Engineer: The target is a DinB family protein from Gammaproteobacteria. The site is a mostly helical surface, with a few loop residues, that mixes hydrophobic and charged side chains.

Target sequence: MTDAVEAVIRGNLEAIDQCSAVLRCVSAEQYCAVSSPIISSSMGAHFRHILDIYRSIMLAFSLDLDESVLIDYDKRRRGAACETEQAVAKSEFVALRCWIQSVSDNLLTKTVRVKTEVTLEETEHVRLDSNLLRELTFASSHAVHHLAIISILARLQNICVDTNLGVAPATASYLRSADAS

Starting nanobody: EVQLQASGGGLVQAGGSLRLSCAASGRTSLINAMAWFRQAPGKEREFVTAIRLDVGYTSYTDSVKGRFTISRDNAKNTVYLEMNSLKPEDTAVYYCATGLFFGDDGEDVEKGVKYWGQGTQVTVSS

A model of the two together, with the target as the first chain:
């Protein structure tokens, strides 16, 4: 495993572990609570968003690999239990962690195509060339985005969370450099 | 790889009961759920029920709710399907399936299947 591959895998495991840590600290009521008008969505909704991106990647690699791999980020889960059932979300993050640790080096550089919606005013989908390693980098960045929102929801509910929850890798590096000087 | 062994099918009169079992062997760390699908003659395979192995969360297709119950024995890596109040329209080959499931409806469950069992015949006579 190359240094870059190892680092991307580690970044994804860090993000997943932050998700699991929050899920251990919140009650079922806190998981579903909405802090309107500040944020109109629950923690559960944000965890589902994180899981949906990873799920799109995992499902693309569970099909016949002799065909072109397509990752469809626009496919939404209808009625997903992970949004309302904290235990289901915990289960999915455990499975995701196992999958991330099991991904082989030859799959990580495999070329893929990505389907995603790119405009706000109209429905416009694009298909882009990519590879699994690049898409896992996107997935962990996307997870950090939602973890930042989750951290706000946690603080609004007086839940004690790690100060690094949802902090981007570059920001964390800056803070470490500032402390050392 | 995971291997699935399904058993317990047979012939039963309408209103009767059957219990199916499905045992998983091999690298069970690669799975988080087990499911039952069925295929009646001349029809597409359809989702029946699934269970999340670590948390016990279950889902059922509407036509079997209240009649079928899925359960697990994680020590044996086995799931069971208790089928009660059986109807002739329940006649099908029943397949157990497993994989990494990130959904609860039949379409999402089927997309996450990595391993299929060989199936067991259930026949409900009127």
């Amino acid at each position: 495993m190359t240094d870059a591959v190892e680092a991307v895998i580690r970044g994804n495991l860090e993000a997943i572990d932050q998700c699991s840590a929050v899920l251990r600290c919140v009650s079922a009521e806190q998981y579903c609570a909405v802090s309107s008008p500040i944020i109109s969505s629950s923690m559960g909704a944000h965890f589902r968003h994180i899981l949906d991106i990873y799920r799109s990647i995992m499902l693309a690699f569970s099909l016949d690999l002799d065909e072109s791999v397509l990752i469809d980020y626009d496919k939404r889960r209808r009625g997903a239990a992970c949004e309302t059932e904290q235990a289901v979300a915990k289960s999915e993050f455990v499975a995701l962690r196992c999958w991330i640790q099991s991904v082989s080096d030859n799959l990580l550089t495999k070329t893929v195509r990505v389907k995603t919606e790119v405009t706000l005013e109209e429905t416009e989908h694009v298909r882009l060339d990519s590879n699994l390693l690049r898409e896992l980098t996107f997935a962990s960045s996307h997870a950090v985005h939602h973890l930042a929102i989750i951290s706000i929801l946690a603080r609004l509910q007086n839940i004690c969370v790690d100060t690094n929850l949802g902090v981007a890798p570059a920001t964390a590096s800056y803070l470490r450099s500032a402390d050392a000087s | 790889e995971v291997q699935l062994q399904a058993s317990g099918g047979g012939l039963v009169q309408a209103g009767g009961s059957l219990r199916l079992s499905c045992a998983a062997s091999g690298r069970t760390s690669l799975i988080n759920a087990m499911a039952w699908f069925r295929q009646a003659p001349g029809k597409e395979r359809e989702f029946v029920t699934a269970i999340r192995l670590d948390v016990g969360y279950t889902s059922y297709t509407d036509s079997v709710k209240g009649r079928f119950t899925i359960s697990r024995d994680n020590a044996k890596n086995t799931v069971y399907l208790e089928m009660n109040s059986l109807k002739p329209e329940d006649t099908a080959v029943y397949y157990c399936a497993t994989g990494l499931f990130f959904g609860d409806d039949g379409e999402d469950v089927e997309k996450g299947v990595k391993y299929w069992g060989q199936g067991t015949q259930v026949t409900v006579s009127s």

How do they meet?

Analyst: Mainly through the nanobody's CDR2 and CDR3 loops. All structures and outcomes here come from prediction, and real binding may differ. Numbering is sequential along each chain, with no antibody scheme.

Engineer: What does G112F in CDR3 do?

Analyst: It scores far above the start and becomes the working design. Glycine makes no lasting contact, whereas phenylalanine lies against the target's M58 and L59, probably covering an unused hydrophobic patch.

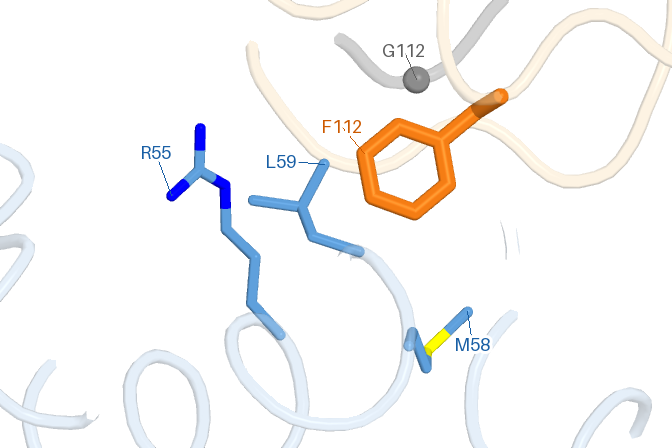
G112F near target R55, M58 and L59, with the old side chain gray, the new one orange and target residues blue. Only one of the repeated predictions is pictured each time, with dashes for its possible hydrogen bonds; only those that persist from model to model count as bonds in the text.

Engineer: And D54G in CDR2?

Analyst: Predicted affinity is much lower, so D54 stays. The aspartate rests against target S91 and hydrogen-bonds to it. Glycine does neither, and may also loosen the loop.

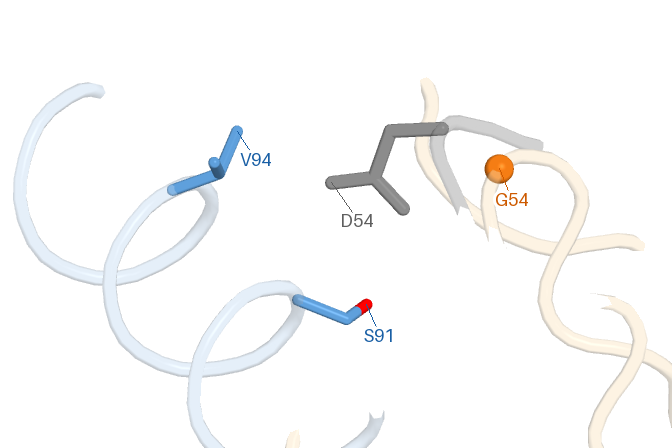
D54G with target S91 and V94.

Engineer: What about reversing a charge in CDR3, with D108R?

Analyst: Computed binding goes down sharply. D108 forms a salt bridge with target R55, and the variant has no reliable placement. Repulsion between the two arginines is a plausible cause.

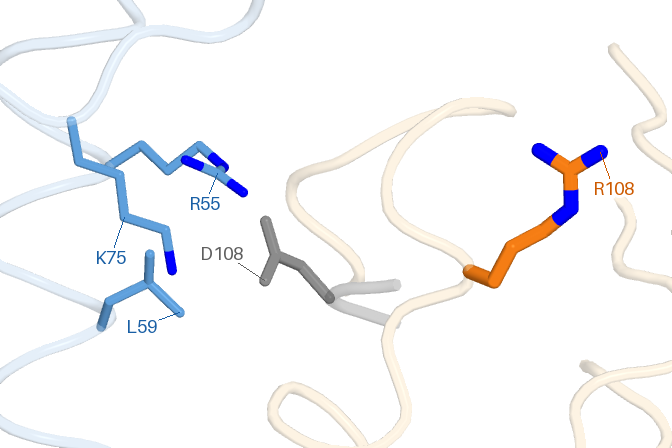
D108R overlaid on the earlier pose, with target R55, L59 and K75.

Engineer: How does G103Q, in the same loop, fare?

Analyst: It is superior by the score and joins the working design. Glycine only grazes target R77 and E92, while glutamine hydrogen-bonds to target R55, as the backbone of binder F102 now does too. These gains seem to outweigh the costs, which include binder D108 losing its salt bridge and binder D104 approaching the like charge of target E92.

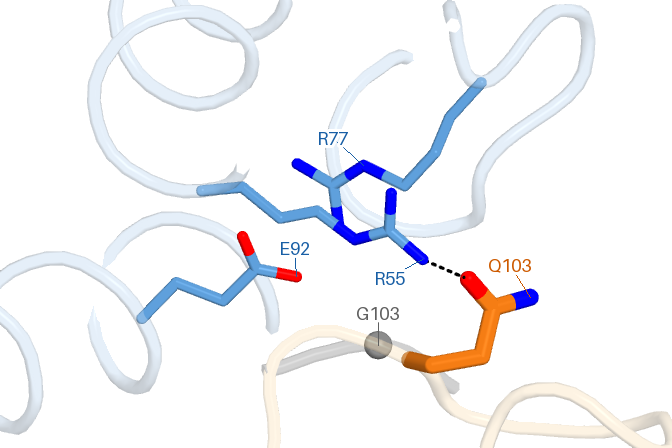
G103Q with target R55, R77 and E92.

Engineer: What happens with L30I in CDR1?

Analyst: It scores below the working design. Neither side chain holds a contact with the target, so any effect is presumably indirect. Binder F102 loses its backbone bond to target R55, although binder D108 gains a salt bridge to target K75.

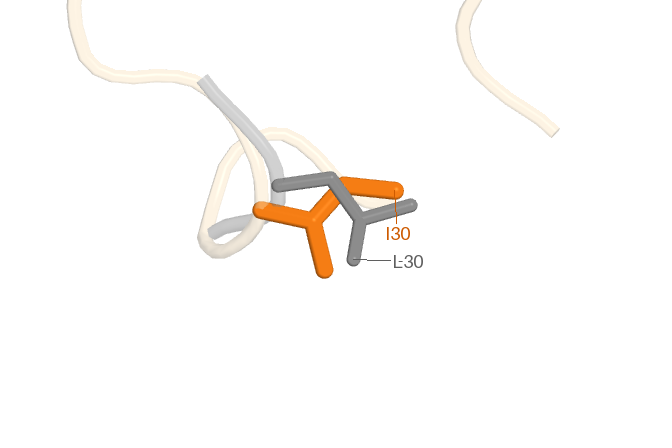
L30I, with no target residue near enough to draw.

Engineer: Back in CDR3, what does D108A give?

Analyst: Much lower predicted affinity. The local contacts do not explain it, since D108 now only brushes target R55, as does alanine. The F102 backbone bond to R55 disappears, and the negative charge may matter near this basic patch even without a steady salt bridge.

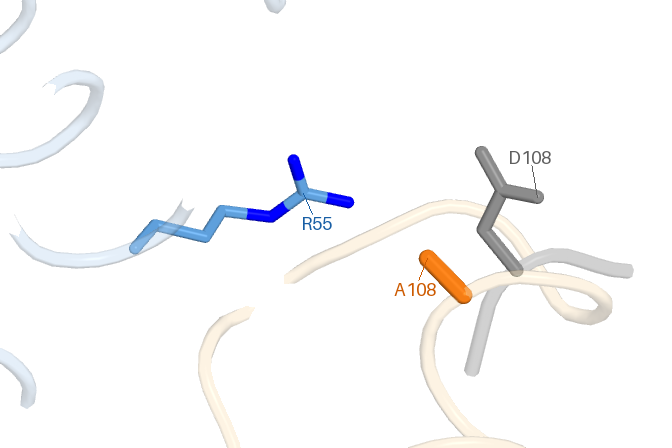
D108A with target R55.

Engineer: And Y57A in CDR2?

Analyst: It is far inferior by the score. Tyrosine spans target A81, E85 and V88, while alanine scarcely reaches V88. Binder F102 also loses its backbone bonds to target R55 and R77, so removing the ring appears to disturb CDR3 as well.

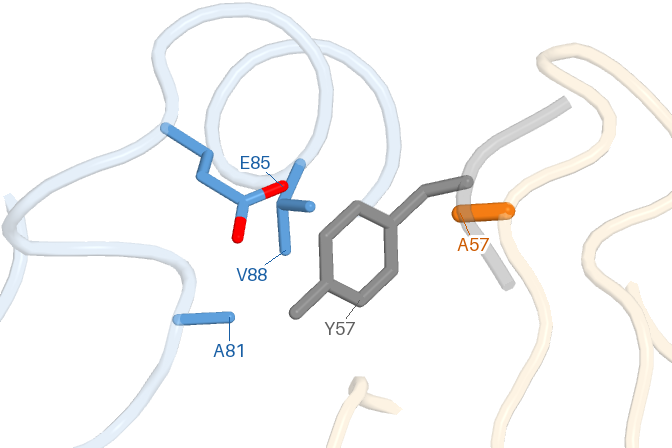
Y57A with target A81, E85 and V88.

Engineer: What about Y57E?

Analyst: Computed binding goes far down, and the complex is no longer predicted with confidence. Glutamate gives up the ring's packing and would put a negative charge beside target E85, both likely penalties.

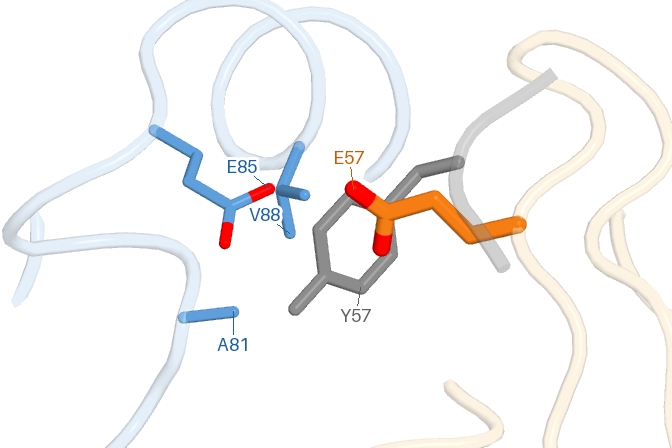
Y57E with target A81, E85 and V88.

Engineer: How does the round with L100G, in CDR3, turn out?

Analyst: It scores far below the working design. Leucine sits against target A95, and glycine keeps no stable contact. The binder shifts, and its F102 comes away from target R55 and M58, suggesting that leucine helps seat the loop.

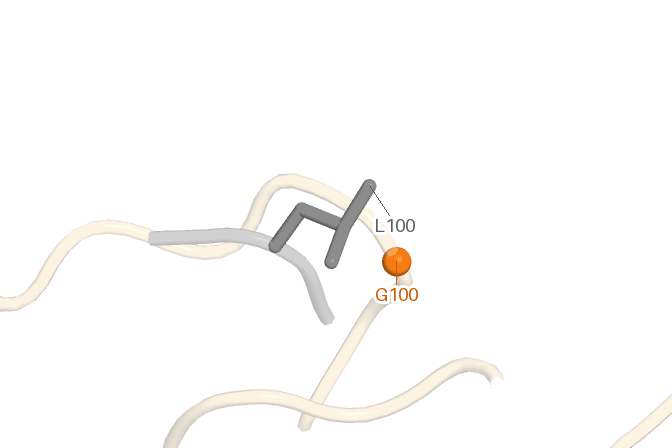
L100G, with the old binder overlaid on the new pose and no target residue near enough to draw.

Engineer: What does Y57L do?

Analyst: Predicted affinity is far lower. Leucine keeps the contact with target V88 but misses A81 and E85. Hydrophobicity alone seems insufficient without the reach and flat face of a ring.

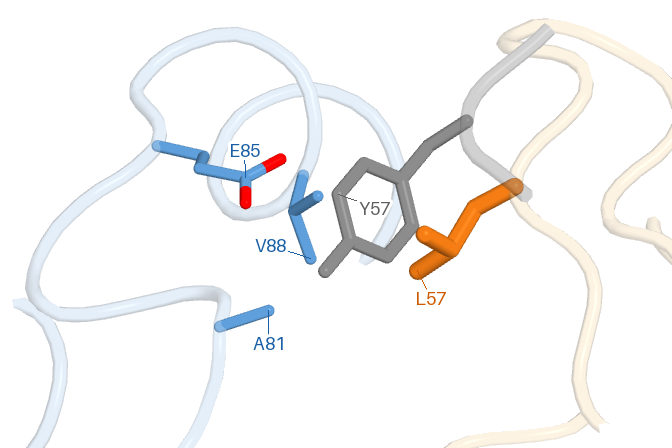
Y57L with target A81, E85 and V88.

Engineer: And F102N in CDR3?

Analyst: By the score, it is greatly inferior. Phenylalanine nestles among target R55, M58, E92, A95 and L96, with backbone bonds to R55 and R77. With asparagine, the binder's position becomes uncertain. A small polar amide probably cannot fill that largely nonpolar space.

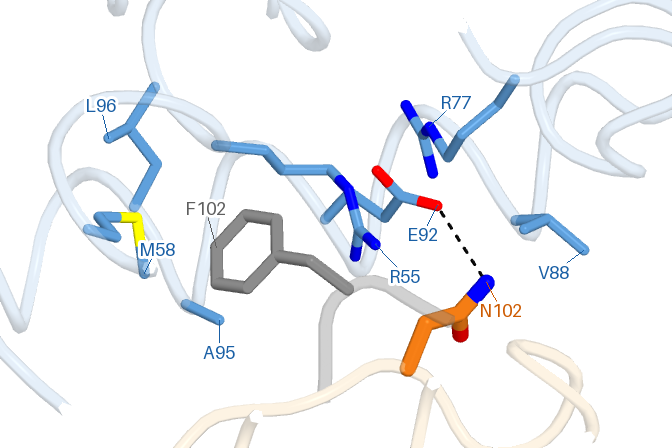
F102N with target R55, M58, R77, V88, E92, A95 and L96.

Engineer: What comes of R52D in CDR2?

Analyst: Computed binding goes down steeply. Arginine lies along target V88 and S91, hydrogen-bonds to S91 and pairs with E92. The variant finds no dependable pose, plausibly because aspartate is too short and shares the charge of E92.

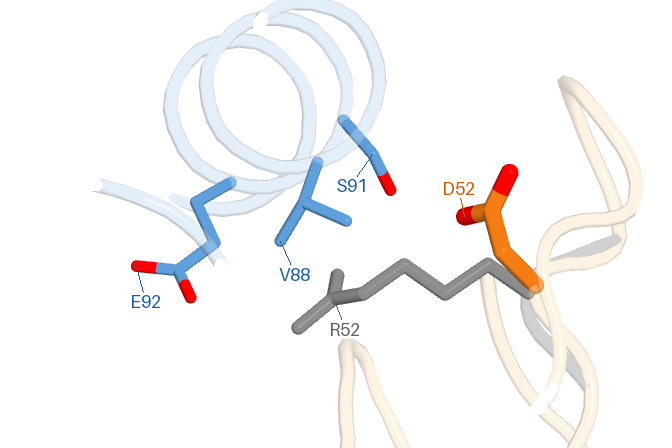
R52D overlaid on the earlier pose, with target V88, S91 and E92.

Engineer: How about L100R?

Analyst: That mutation scores far below the working design. Leucine's contact with target A95 gives way to an unreliable complex. A long, charged side chain likely fits poorly on the hydrophobic surface around target A95 and W99.

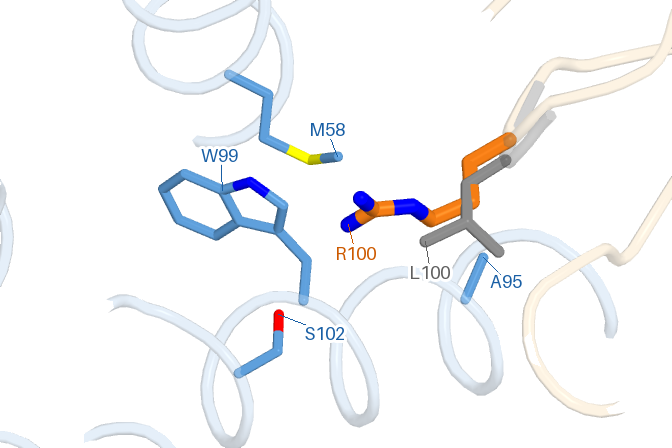
L100R overlaid on the earlier pose, with target M58, A95, W99 and S102.

Engineer: F112Y adds a hydroxyl in CDR3. What follows?

Analyst: Predicted affinity is much lower. In the working design F112 leans on target R55 and L59, but with tyrosine the binder cannot be placed confidently. The hydroxyl may be crowded or buried without a partner, though no contacts confirm that.

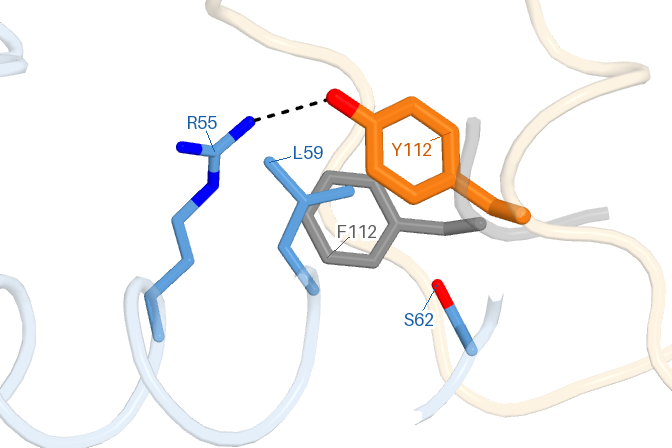
F112Y with target R55, L59 and S62.

Engineer: And N32I in CDR1?

Analyst: Computed binding goes up, and the mutation is carried forward. Asparagine touches target A95, whereas isoleucine covers both V94 and A95, a likely better match for those nonpolar residues. Binder L100 gains target C98 and W99, and binder F102 gains target L51. The improvement comes despite losing binder R52's salt bridge to E92 and F102's backbone bond to R55, so neither looks indispensable.

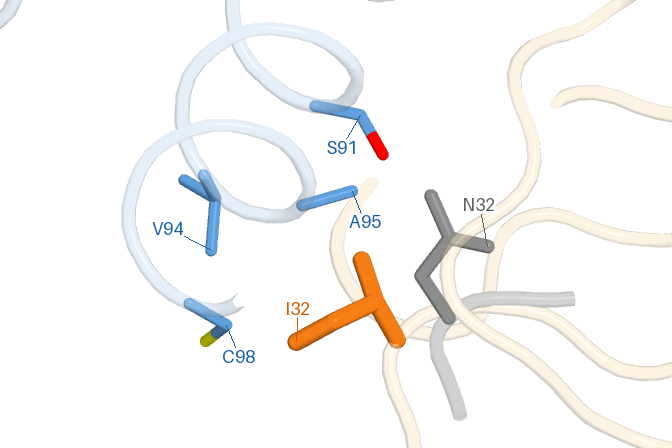
N32I with target S91, V94, A95 and C98.

Engineer: What does Y57F give?

Analyst: It scores about level with the working design, which keeps its tyrosine. Phenylalanine covers the same target residues, A81, E85 and V88. Taken with alanine, glutamate and leucine, this suggests that the ring matters and the hydroxyl adds little.

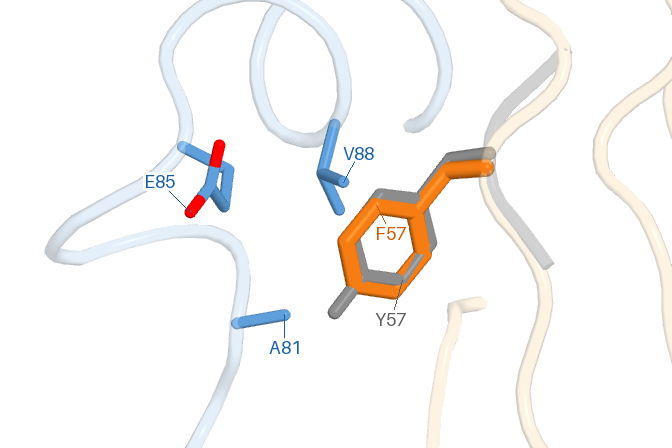
Y57F with target A81, E85 and V88.

Engineer: Which design is best overall?

Analyst: N32I/G103Q/G112F, which scores far above the start and has a confidently predicted interface.

Its sequence: EVQLQASGGGLVQAGGSLRLSCAASGRTSLIIAMAWFRQAPGKEREFVTAIRLDVGYTSYTDSVKGRFTISRDNAKNTVYLEMNSLKPEDTAVYYCATGLFFQDDGEDVEKFVKYWGQGTQVTVSS

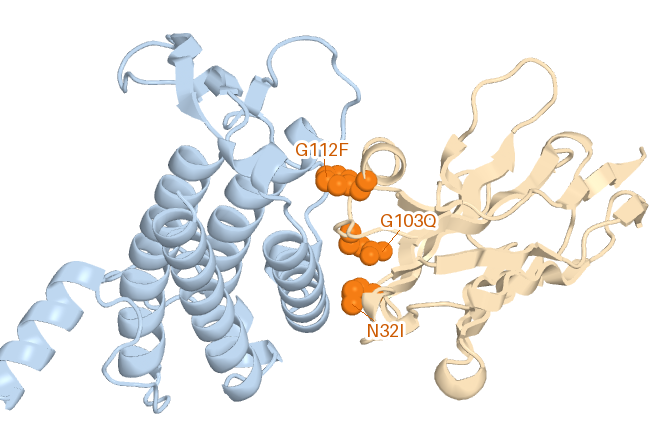
The final complex, with the target pale blue, the binder pale orange and the N32I/G103Q/G112F side chains as orange spheres.

Engineer: So what does this target want from a binder?

Analyst: The predictions favor hydrophobic coverage of its helices. In the final design, binder F102 sits among target L51, R55, M58, E92 and L96. Around it, binder L100 covers target A95, C98 and W99, binder F112 covers M58 and L59, and binder I32 covers V94 and A95. Binder position 57 does best with an aromatic ring, either tyrosine or phenylalanine, across target A81, E85 and V88.

They also favor matched polar partners. Binder R52 and D54 hydrogen-bond to target S91. Binder D104 and D108 form salt bridges with target R55, and D104 also pairs with R77, though its contribution is not isolated by any mutation. Glutamine is preferred to glycine at binder position 103, where the final contact is a backbone hydrogen bond with target E92.

The changes to avoid, by these predictions, are reversing the charge at binder position 52 or 108, stripping the aspartate from 54 or 108, shrinking the side chain at 57, 100 or 102, and bringing charged or polar groups into the hydrophobic contacts at 100, 102 and 112, even a single hydroxyl at 112.